# Design review: a minibinder against a Brucella HD domain-containing protein

The target is an HD domain-containing protein from Brucella, and the sequence shown may be just one domain of it.

Target sequence: MNLAQPLDSDLHWPTIAGALSKLARFNGINRGPMLSVAQHCVMGADALANETGNMTFSAFFLLHDAHEALIGEWPRPAVLFLADTLHSTHNIPMQCVRDGVKEVKARLDEVIFRKAGLPQALPFAVKQMDERMLRAETLALFGKNALKNLAVPELPMPKLTGAIKPWAPMKAEEAWLDRLSRYLGIDWRAAA

The binder is a 91-residue minibinder that meets the target with β-strands and their connecting loops.

Starting design: MLKGKTILENEETGKRVPVEATIDKKGKVVKLLVKEEGEKEREITLEELAKLFDAEVSVEETERDGKPRFWLILKDKKTGRRIIMSGFRLK

Folding the sequences together gives this model.
């Protein structure tokens, strides 16, 4: 696959699900089993359906990190370190690096969202749920002190359908594919 | 006619406005209603909505399984971020 110019034929829903199910939240620094990006997407999508009854919001949440199946997670501190280094050593404006990262993600999202039949945009509720999930995951994996030290807005906890306990990769993969069918109506088993 | 409701928030100011849009079968916005805090619900134009949020407002169409779907999109002029106001479906 050419990551700079991905085609719809380069994207396979089972492959995306498998990659997300093996990609760790928090760079895997929590003790115990890893919490996968796939589980994060599933649980947040389910919380949006539970809170709003709006499966469109759930569809967007399920897909909002799907580009990480292709390029992995680019942690914000690492991007900032690169940007600062290029600025100090090569006089490159720091915003150029940030804009480049944004553009890379946007190009991948364009293909993923088009394949899903969605516009490349996110509802505000999805953006908020991502921060609310971060709070809930921090509490579950790292405890109350870590949550108190988390530098994000105090948003209400999501109304989860279950406890945040890390799933095995196979369970997370199957759940993500199930929600692809449930929230987007995509028949991922079809040969077409 | 298709109706969609949402609450729009300006990310910089935190201003929140309930909005209802009515779209015809061709994706044209026929009616926009906004209800600002402490005021009566009123009808506005697309241009007025764009000015209210300092954004570009557009209707985009997507297709899956031969069925079109329409989406009312705000593009924030400052950040370029695209936010869905609502999703309208013509089955």
């Amino acid at each position: 696959m050419n990551l700079a110019q991905p085609l719809d034929s380069d994207l396979h829903w089972p492959t995306i699900a498998g990659a997300l199910s093996k990609l760790a939240r928090f760079n895997g620094i929590n003790r115990g089993p890893m919490l996968s990006v796939a589980q994060h997407c599933v649980m947040g999508a389910d919380a949006l359906a539970n809170e709003t009854g709006n499966m469109t919001f759930s569809a967007f949440f399920l897909l909002h990190d799907a580009h990480e199946a292709l390029i992995g997670e680019w942690p914000r501190p690492a991007v900032l370190f690169l940007a600062d280094t290029l600025h100090s050593t090569h006089n490159i404006p720091m915003q150029c690096v940030r804009d480049g990262v944004k553009e890379v993600k946007a190009r991948l999202d364009e293909v993923i969202f088009r394949k899903a039949g969605l516009p490349q945009a996110l509802p505000f509720a999805v953006k908020q749920m991502d921060e609310r999930m971060l709070r809930a995951e921090t509490l579950a994996l790292f405890g109350k002190n870590a949550l108190k030290n988390l530098a994000v807005p105090e948003l209400p906890m999501p109304k989860l359908t279950g406890a945040i306990k890390p799933w095995a990769p196979m369970k997370a993969e199957e759940a993500w594919l199930d929600r692809l069918s449930r929230y987007l109506g995509i028949d991922w088993r079809a040969a077409a | 006619m298709l109706k969609g409701k949402t609450i729009l928030e300006n990310e910089e100011t935190g201003k929140r406005v309930p909005v209802e849009a009515t779209i015809d079968k061709k994706g044209k916005v026929v009616k926009l209603l906004v209800k600002e805090e402490g005021e009566k619900e009123r009808e506005i134009t697309l241009e007025e909505l764009a000015k209210l949020f300092d954004a570009e407002v557009s209707v985009e169409e997507t297709e899956r399984d031969g069925k079109p779907r329409f989406w009312l999109i705000l593009k924030d002029k400052k950040t370029g971020r695209r936010i869905i106001m609502s999703g309208f479906r013509l089955k």

The site centres on a target loop running from G117 to P123, which offers both nonpolar surface and backbone groups for hydrogen bonding. Target helices add T52, T56, F57, F60, A116 and F124, and the target segment from L184 to I186 also forms part of the site.

All structures and binding effects described here are computed predictions, and none has been measured. Each mutant is compared with the baseline, meaning the best design up to that point. Target residues are labelled as such, and all others belong to the binder.

## The surface around target F60 and P119

In the starting design, T62, W71, I73 and I84 gather around target P119. R64 reaches the backbone of target A116 and L184, and E11 forms a salt bridge with target K127.

The first mutant, R64→F + I84→A, is predicted to bind far worse. On strand 4, phenylalanine cannot donate the hydrogen bonds that arginine gives to the target backbone. On strand 6, alanine is too short to cover target F60, P119, A121 and P123 as isoleucine does. The model finds no reliable placement for this binder, and either loss could be responsible.

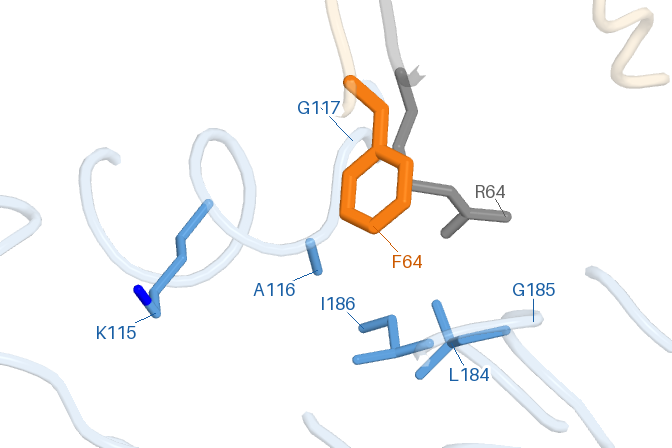
R64→F beside target A116, G117, L184 and I186, with the old side chain in gray, the new one in orange and target residues in blue. Each close-up shows one of several predicted models, with close polar atoms joined by dashes; the text counts only contacts that most of the models share.

R16→K + I84→S is less likely to bind, by the model. R16, on strand 2, has no lasting contact with the target, and lysine keeps its charge. That points to the serine, which sets a small polar group against a nonpolar patch, though the predicted complex is too uncertain to confirm this.

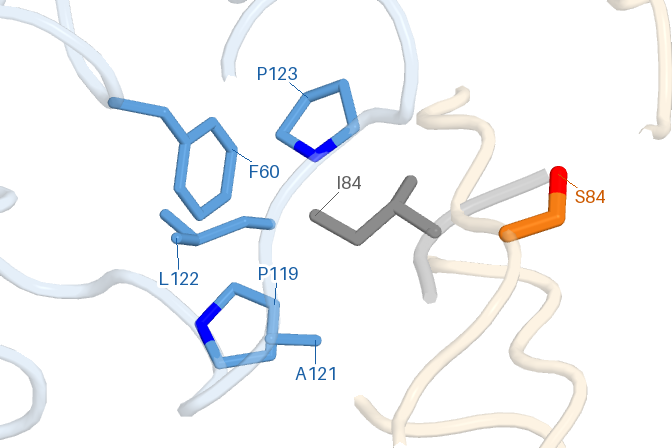
I84→S laid onto the earlier design's pose, with target F60, P119, A121 and P123.

I73→V + I84→A is predicted to be very harmful. I73, on strand 5, rests against target P119, which I84 also touches. Both replacements are nonpolar but smaller, and no clear binding mode remains. This suggests that the patch needs enough side-chain volume as well as hydrophobicity.

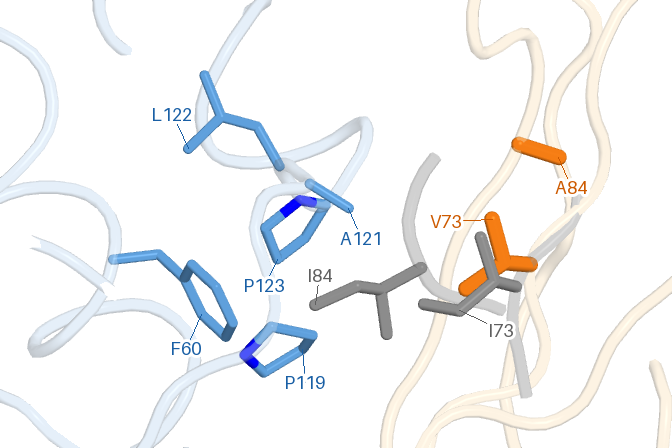
I73→V + I84→A overlaid on the earlier pose, near target F60, P119, A121 and P123.

With I84→Q + R89→K, the design is predicted to bind worse. Loop residue R89 only grazes target T56, and its replacement is conservative. Glutamine has ample length but brings an amide to the nonpolar surface under I84, making it the likelier reason that the binder cannot be placed with confidence.

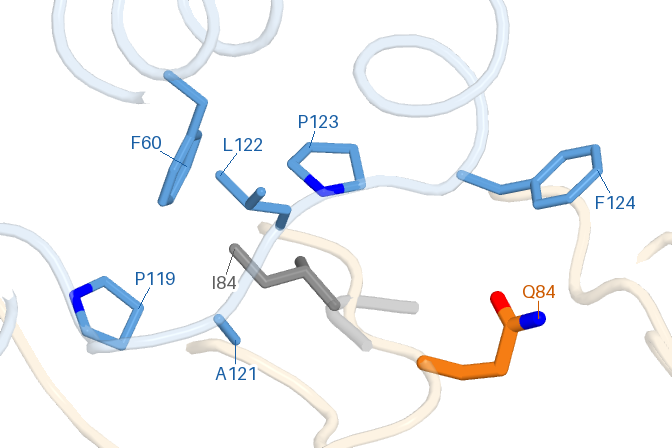
I84→Q laid onto the earlier pose, among target F60, P119, A121, P123 and F124.

T62→L + R81→W is far less likely to bind, by the model. T62, on strand 4, lies against target G117, L118 and P119 and hydrogen-bonds to the backbone of target G117. Leucine gives up the hydroxyl and adds bulk. Tryptophan at loop position 81 removes a positive charge close to target K127, but it is a large ring to accommodate. Without a dependable structure, the effects cannot be separated.

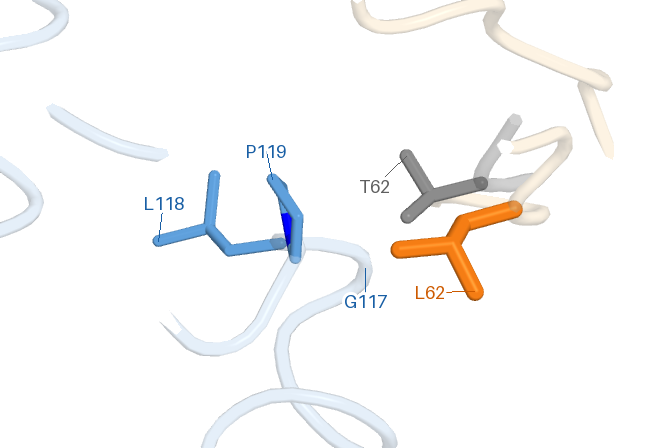
T62→L next to target G117, L118 and P119.

R69→Y + I84→K is predicted to be strongly harmful. R69, on strand 5, makes no consistent target contact in this baseline. Lysine at 84 would bring a charge onto the patch around target F60 and P119, where shedding its water would be costly. That plausibly explains the lack of a settled complex, although the tyrosine may contribute. The starting design remains the baseline.

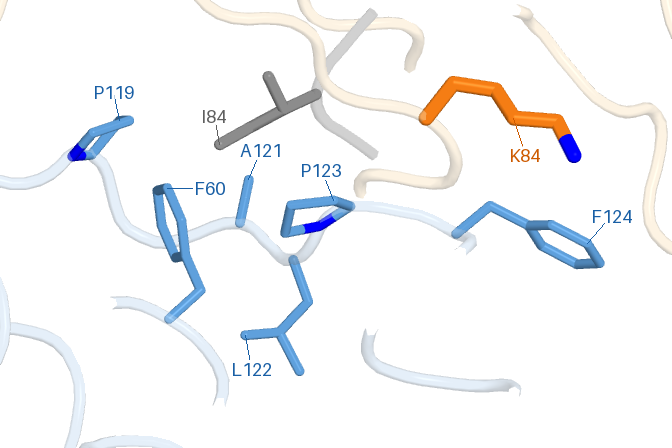
I84→K overlaid on the earlier pose, with target F60, P119, A121, P123 and F124.

## Along the target loop, from A116 to F124

W71→F + R81→N is predicted to bind better. On strand 5, the smaller ring keeps its contacts with target T56, L118 and P119 but leaves target F60. Neutral N81 removes the like-charge pairing with target K127 and settles against target F124. Either change could supply the gain.

The binder also shifts on the target. E60 now meets target P119, and R64 lies against target A116 and I186. Meanwhile E9 leaves target F124, I73 leaves target P119, and R82 loses its hydrogen bond to the backbone of target Q120. Both substitutions enter the baseline.

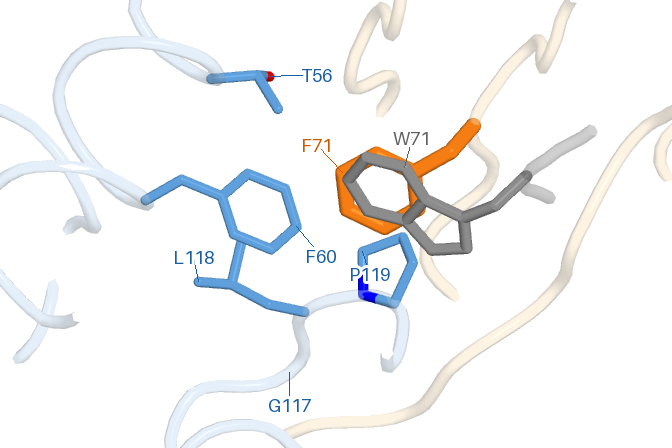
W71→F with target T56, F60, G117, L118 and P119.

R64→S + I84→F is predicted to be harmless, with no real gain. Serine loses the arginine's hydrogen bonds to the backbone of target A116, L184 and G185, but R69 picks up a bond to the backbone of target A116, which may compensate. In the shifted pose, I84 has left the nonpolar patch and merely brushes target F57, and phenylalanine adds only a light touch on target N54. Neither substitution is kept.

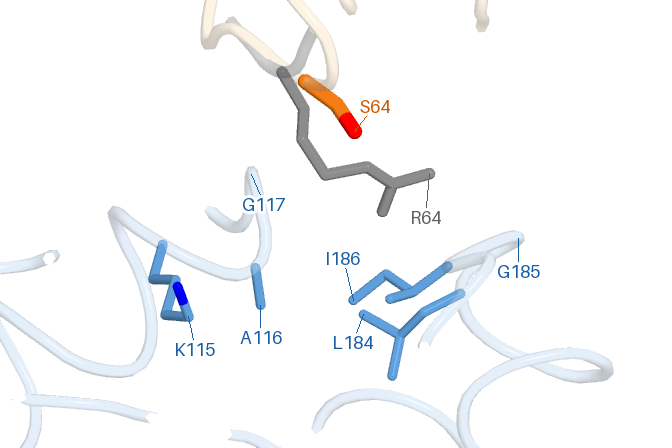
R64→S beside target A116, L184, G185 and I186.

R82→Y + S86→Q is more likely to bind, by the model. Loop position 82 keeps its main-chain hydrogen bond with target F124, and the tyrosine extends its packing from target A121 to target L122. On strand 6, Q86 only skims target N54 and T56, much as serine skims target T56. Elsewhere, I73 returns to target P119 and M85 gains target A121. The ring's broader coverage looks like the main benefit, but it is not tested alone. Both substitutions are carried forward.

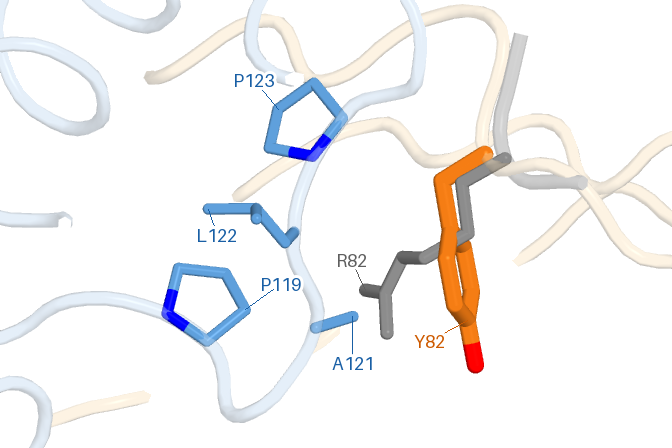
R82→Y against target P119, A121, L122 and P123.

The mutant N81→M + I84→P is predicted to bind far worse. Local contacts do not explain this, since position 81 still rests on target F124 and position 84 still grazes target F57. Further off, R16 and R64 lose hydrogen bonds to the backbone of target E51 and G185, respectively, and F71 loses target G117. Proline lacks a backbone NH and fits β-strands poorly, so a distorted strand 6 is a reasonable inference.

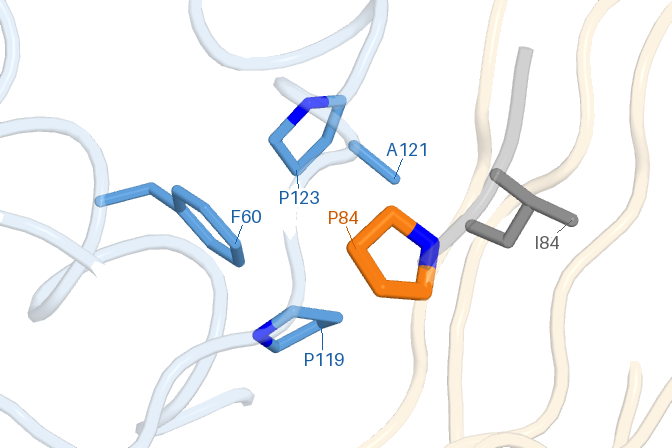
I84→P with the old binder laid onto the new pose, near target F60, P119, A121 and P123.

## The rim near target T52 and F57

E11→I + G87→H is predicted to bind about as well as the baseline. Loop position 11 trades a glancing contact with target F124 for packing against target A125. Position 87, on strand 6, bonds to target T56 through its backbone, and histidine preserves that. Hydrogen bonds from T6, R16 and R64 to target N54, E51 and G185, respectively, disappear with no evident net cost. The baseline is unchanged.

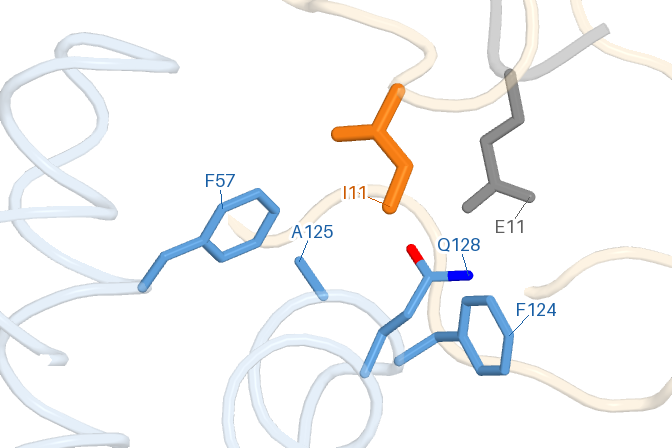
E11→I with the old binder laid onto the new pose, near target F57, F124, A125 and Q128.

I7→M + I84→V is predicted to be harmless, but no improvement. On strand 1, I7 has only a faint contact with target T52, which methionine does not maintain. Valine at 84 brushes target F57 just as isoleucine does. Neither side chain appears to contribute much in this pose, and the pair is not adopted.

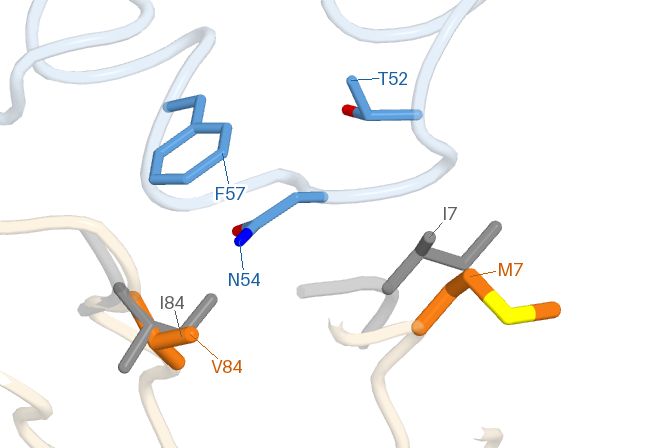
I7→M + I84→V near target T52, N54 and F57.

I83→E + I84→M is about as likely to bind as the baseline, by the model. These strand 6 neighbours stay at the fringe of target F57, with E83 also grazing target F124. The new charge is probably tolerated because it is hardly buried by the target. The baseline again stands.

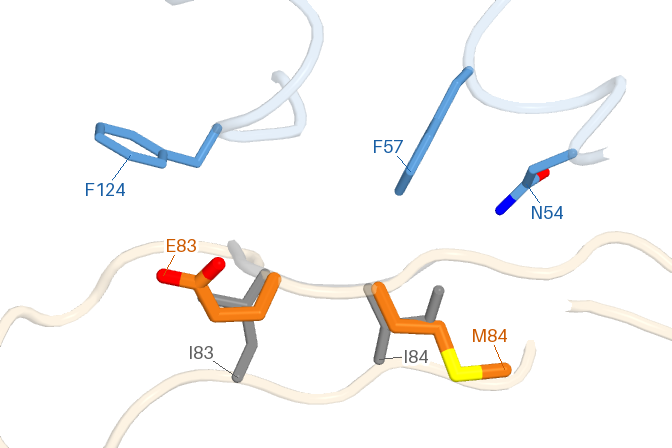
I83→E + I84→M beside target N54, F57 and F124.

## Target T56 and the neighbouring loop

F71→K + Q86→H is predicted to be very harmful. F71 sits on target T56, G117, L118 and P119, whereas Q86 is only in marginal contact with target N54 and T56. The mutant has no trustworthy docked arrangement. Replacing a central aromatic ring with a flexible, charged side chain is the more probable cause.

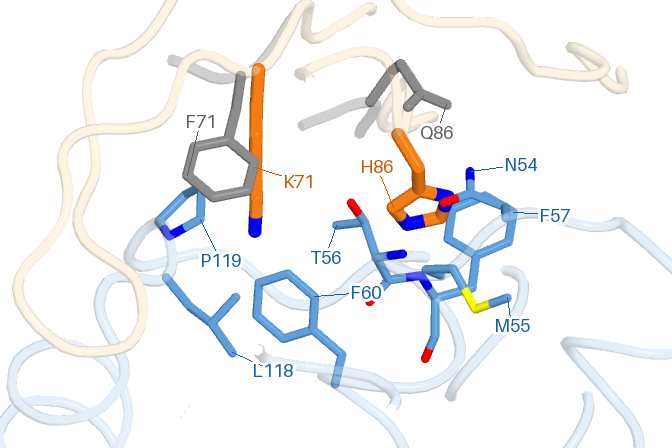
F71→K + Q86→H laid onto the earlier pose, with target N54, T56, F60, L118 and P119.

I84→A + G87→Y is predicted to be helpful. The substituted residues do little to explain it: A84 has no stable target contact, and Y87 only brushes target T56, without the glycine's backbone hydrogen bond. The gains lie elsewhere, as E11 packs against target T52 and F57 and T62 against target L118. The bonds from T6, R16 and R64 to target N54, E51 and G185 are lost.

A subtle resettling of the binder may be responsible. Alanine at 84 also appears in strongly disfavoured mutants of the starting design, but there it replaces a side chain covering the nonpolar patch, and it has different partners. Both substitutions join the baseline.

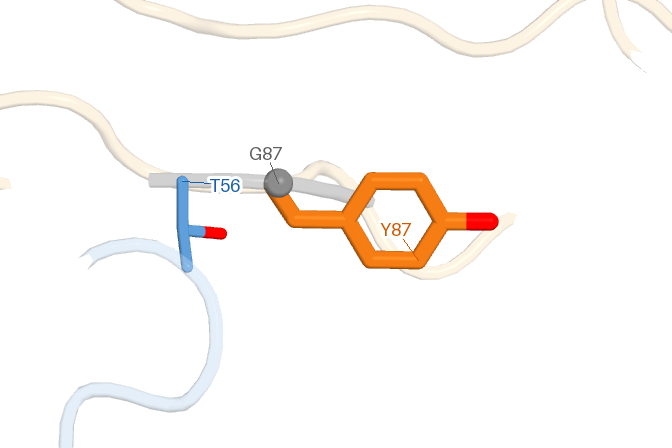
G87→Y next to target T56.

F71→M + M85→T is far less likely to bind, by the model. In this baseline, M85 on strand 6 covers target T56, F60, P119, A121 and P123, largely the surface that I84 occupies in the starting design. Threonine is shorter and more polar, while methionine at 71 removes the ring from target T56 and P119. No convincing complex emerges, probably because the nonpolar centre is weakened, though the share of each substitution is unknown.

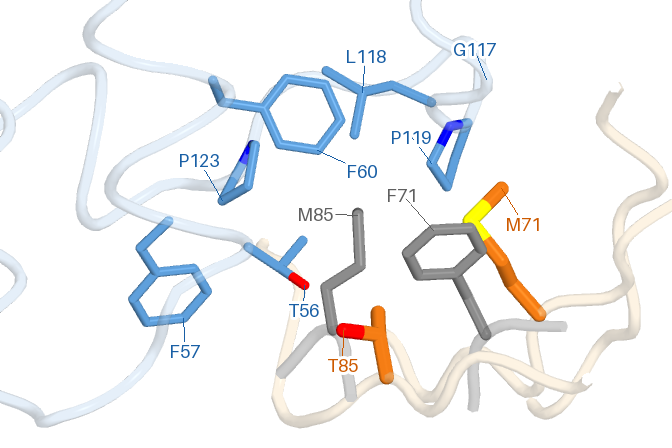
F71→M + M85→T overlaid on the earlier pose, with target T56, F60, P119 and P123.

R64→V + Y82→K is predicted to bind far worse. Valine loses the arginine's bonds to the backbone of target A116 and L184 and only skims target K115 and G117. K82 keeps target A121 but loses target L122 and the main-chain bond with target F124. R69 also releases target G117, and E11 leaves target T52. Since serine at 64 is tolerated in an earlier mutant, the damage may come from position 82 or from R69 failing to compensate here.

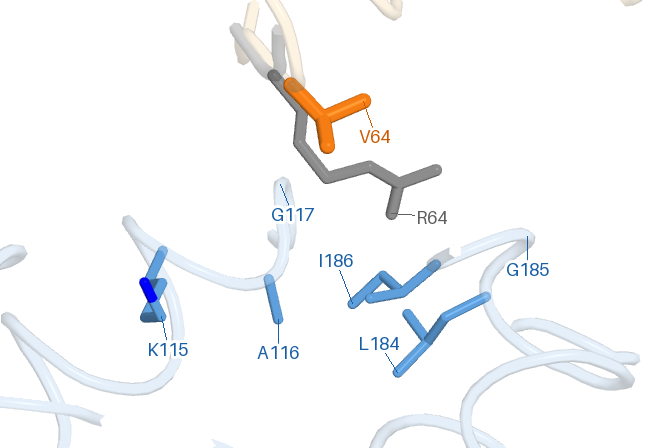
R64→V beside target K115, A116, G117, L184 and I186.

## The interface as a whole

The best design carries W71→F + R81→N + R82→Y + I84→A + S86→Q + G87→Y. It is predicted to bind far better than the starting design, and its interface is modelled with confidence.

Final design: MLKGKTILENEETGKRVPVEATIDKKGKVVKLLVKEEGEKEREITLEELAKLFDAEVSVEETERDGKPRFFLILKDKKTGNYIAMQYFRLK

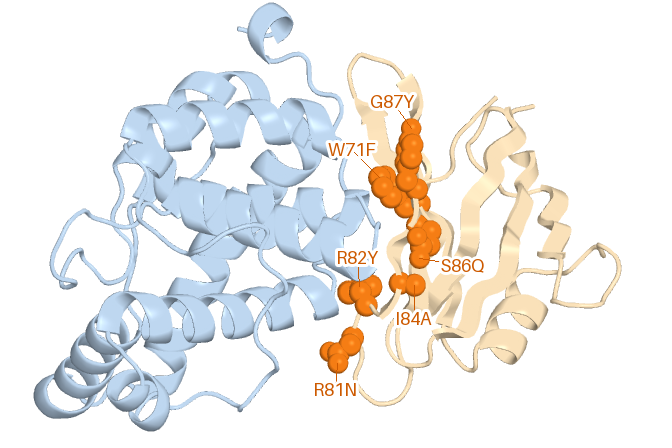
The whole final complex, with the target in pale blue, the binder in pale orange and the side chains that differ from the start as orange spheres.

The predictions favor substantial nonpolar side chains over target P119 and the nearby target T56, F60, A121 and P123. F71, I73 and M85 provide that cover. The strand 6 residue on this patch changes from 84 to 85 as the design evolves, so the needs of a position depend on the current pose.

Around this centre, the favoured designs hydrogen-bond to the target backbone: T62 and R69 to target G117, R64 to target A116 and L184, and E60 to target Q120. A small hydroxyl-bearing residue at 62 and a long donor at 64 or 69 appear to suit this role. Toward target L122 and F124, the predictions favor a neutral residue at 81 and an aromatic one at 82, with its main-chain bond intact. E11 adds packing on target T52 and F57.

The changes to avoid are small, polar or charged residues on the nonpolar patch, loss of the ring at 71, proline in strand 6, and losing the backbone bonds at both ends of the target loop together. Rim positions such as 7, 83 and, in the shifted pose, 84 allow more freedom. Every mutant pairs substitutions, so each of these single-position preferences remains an inference.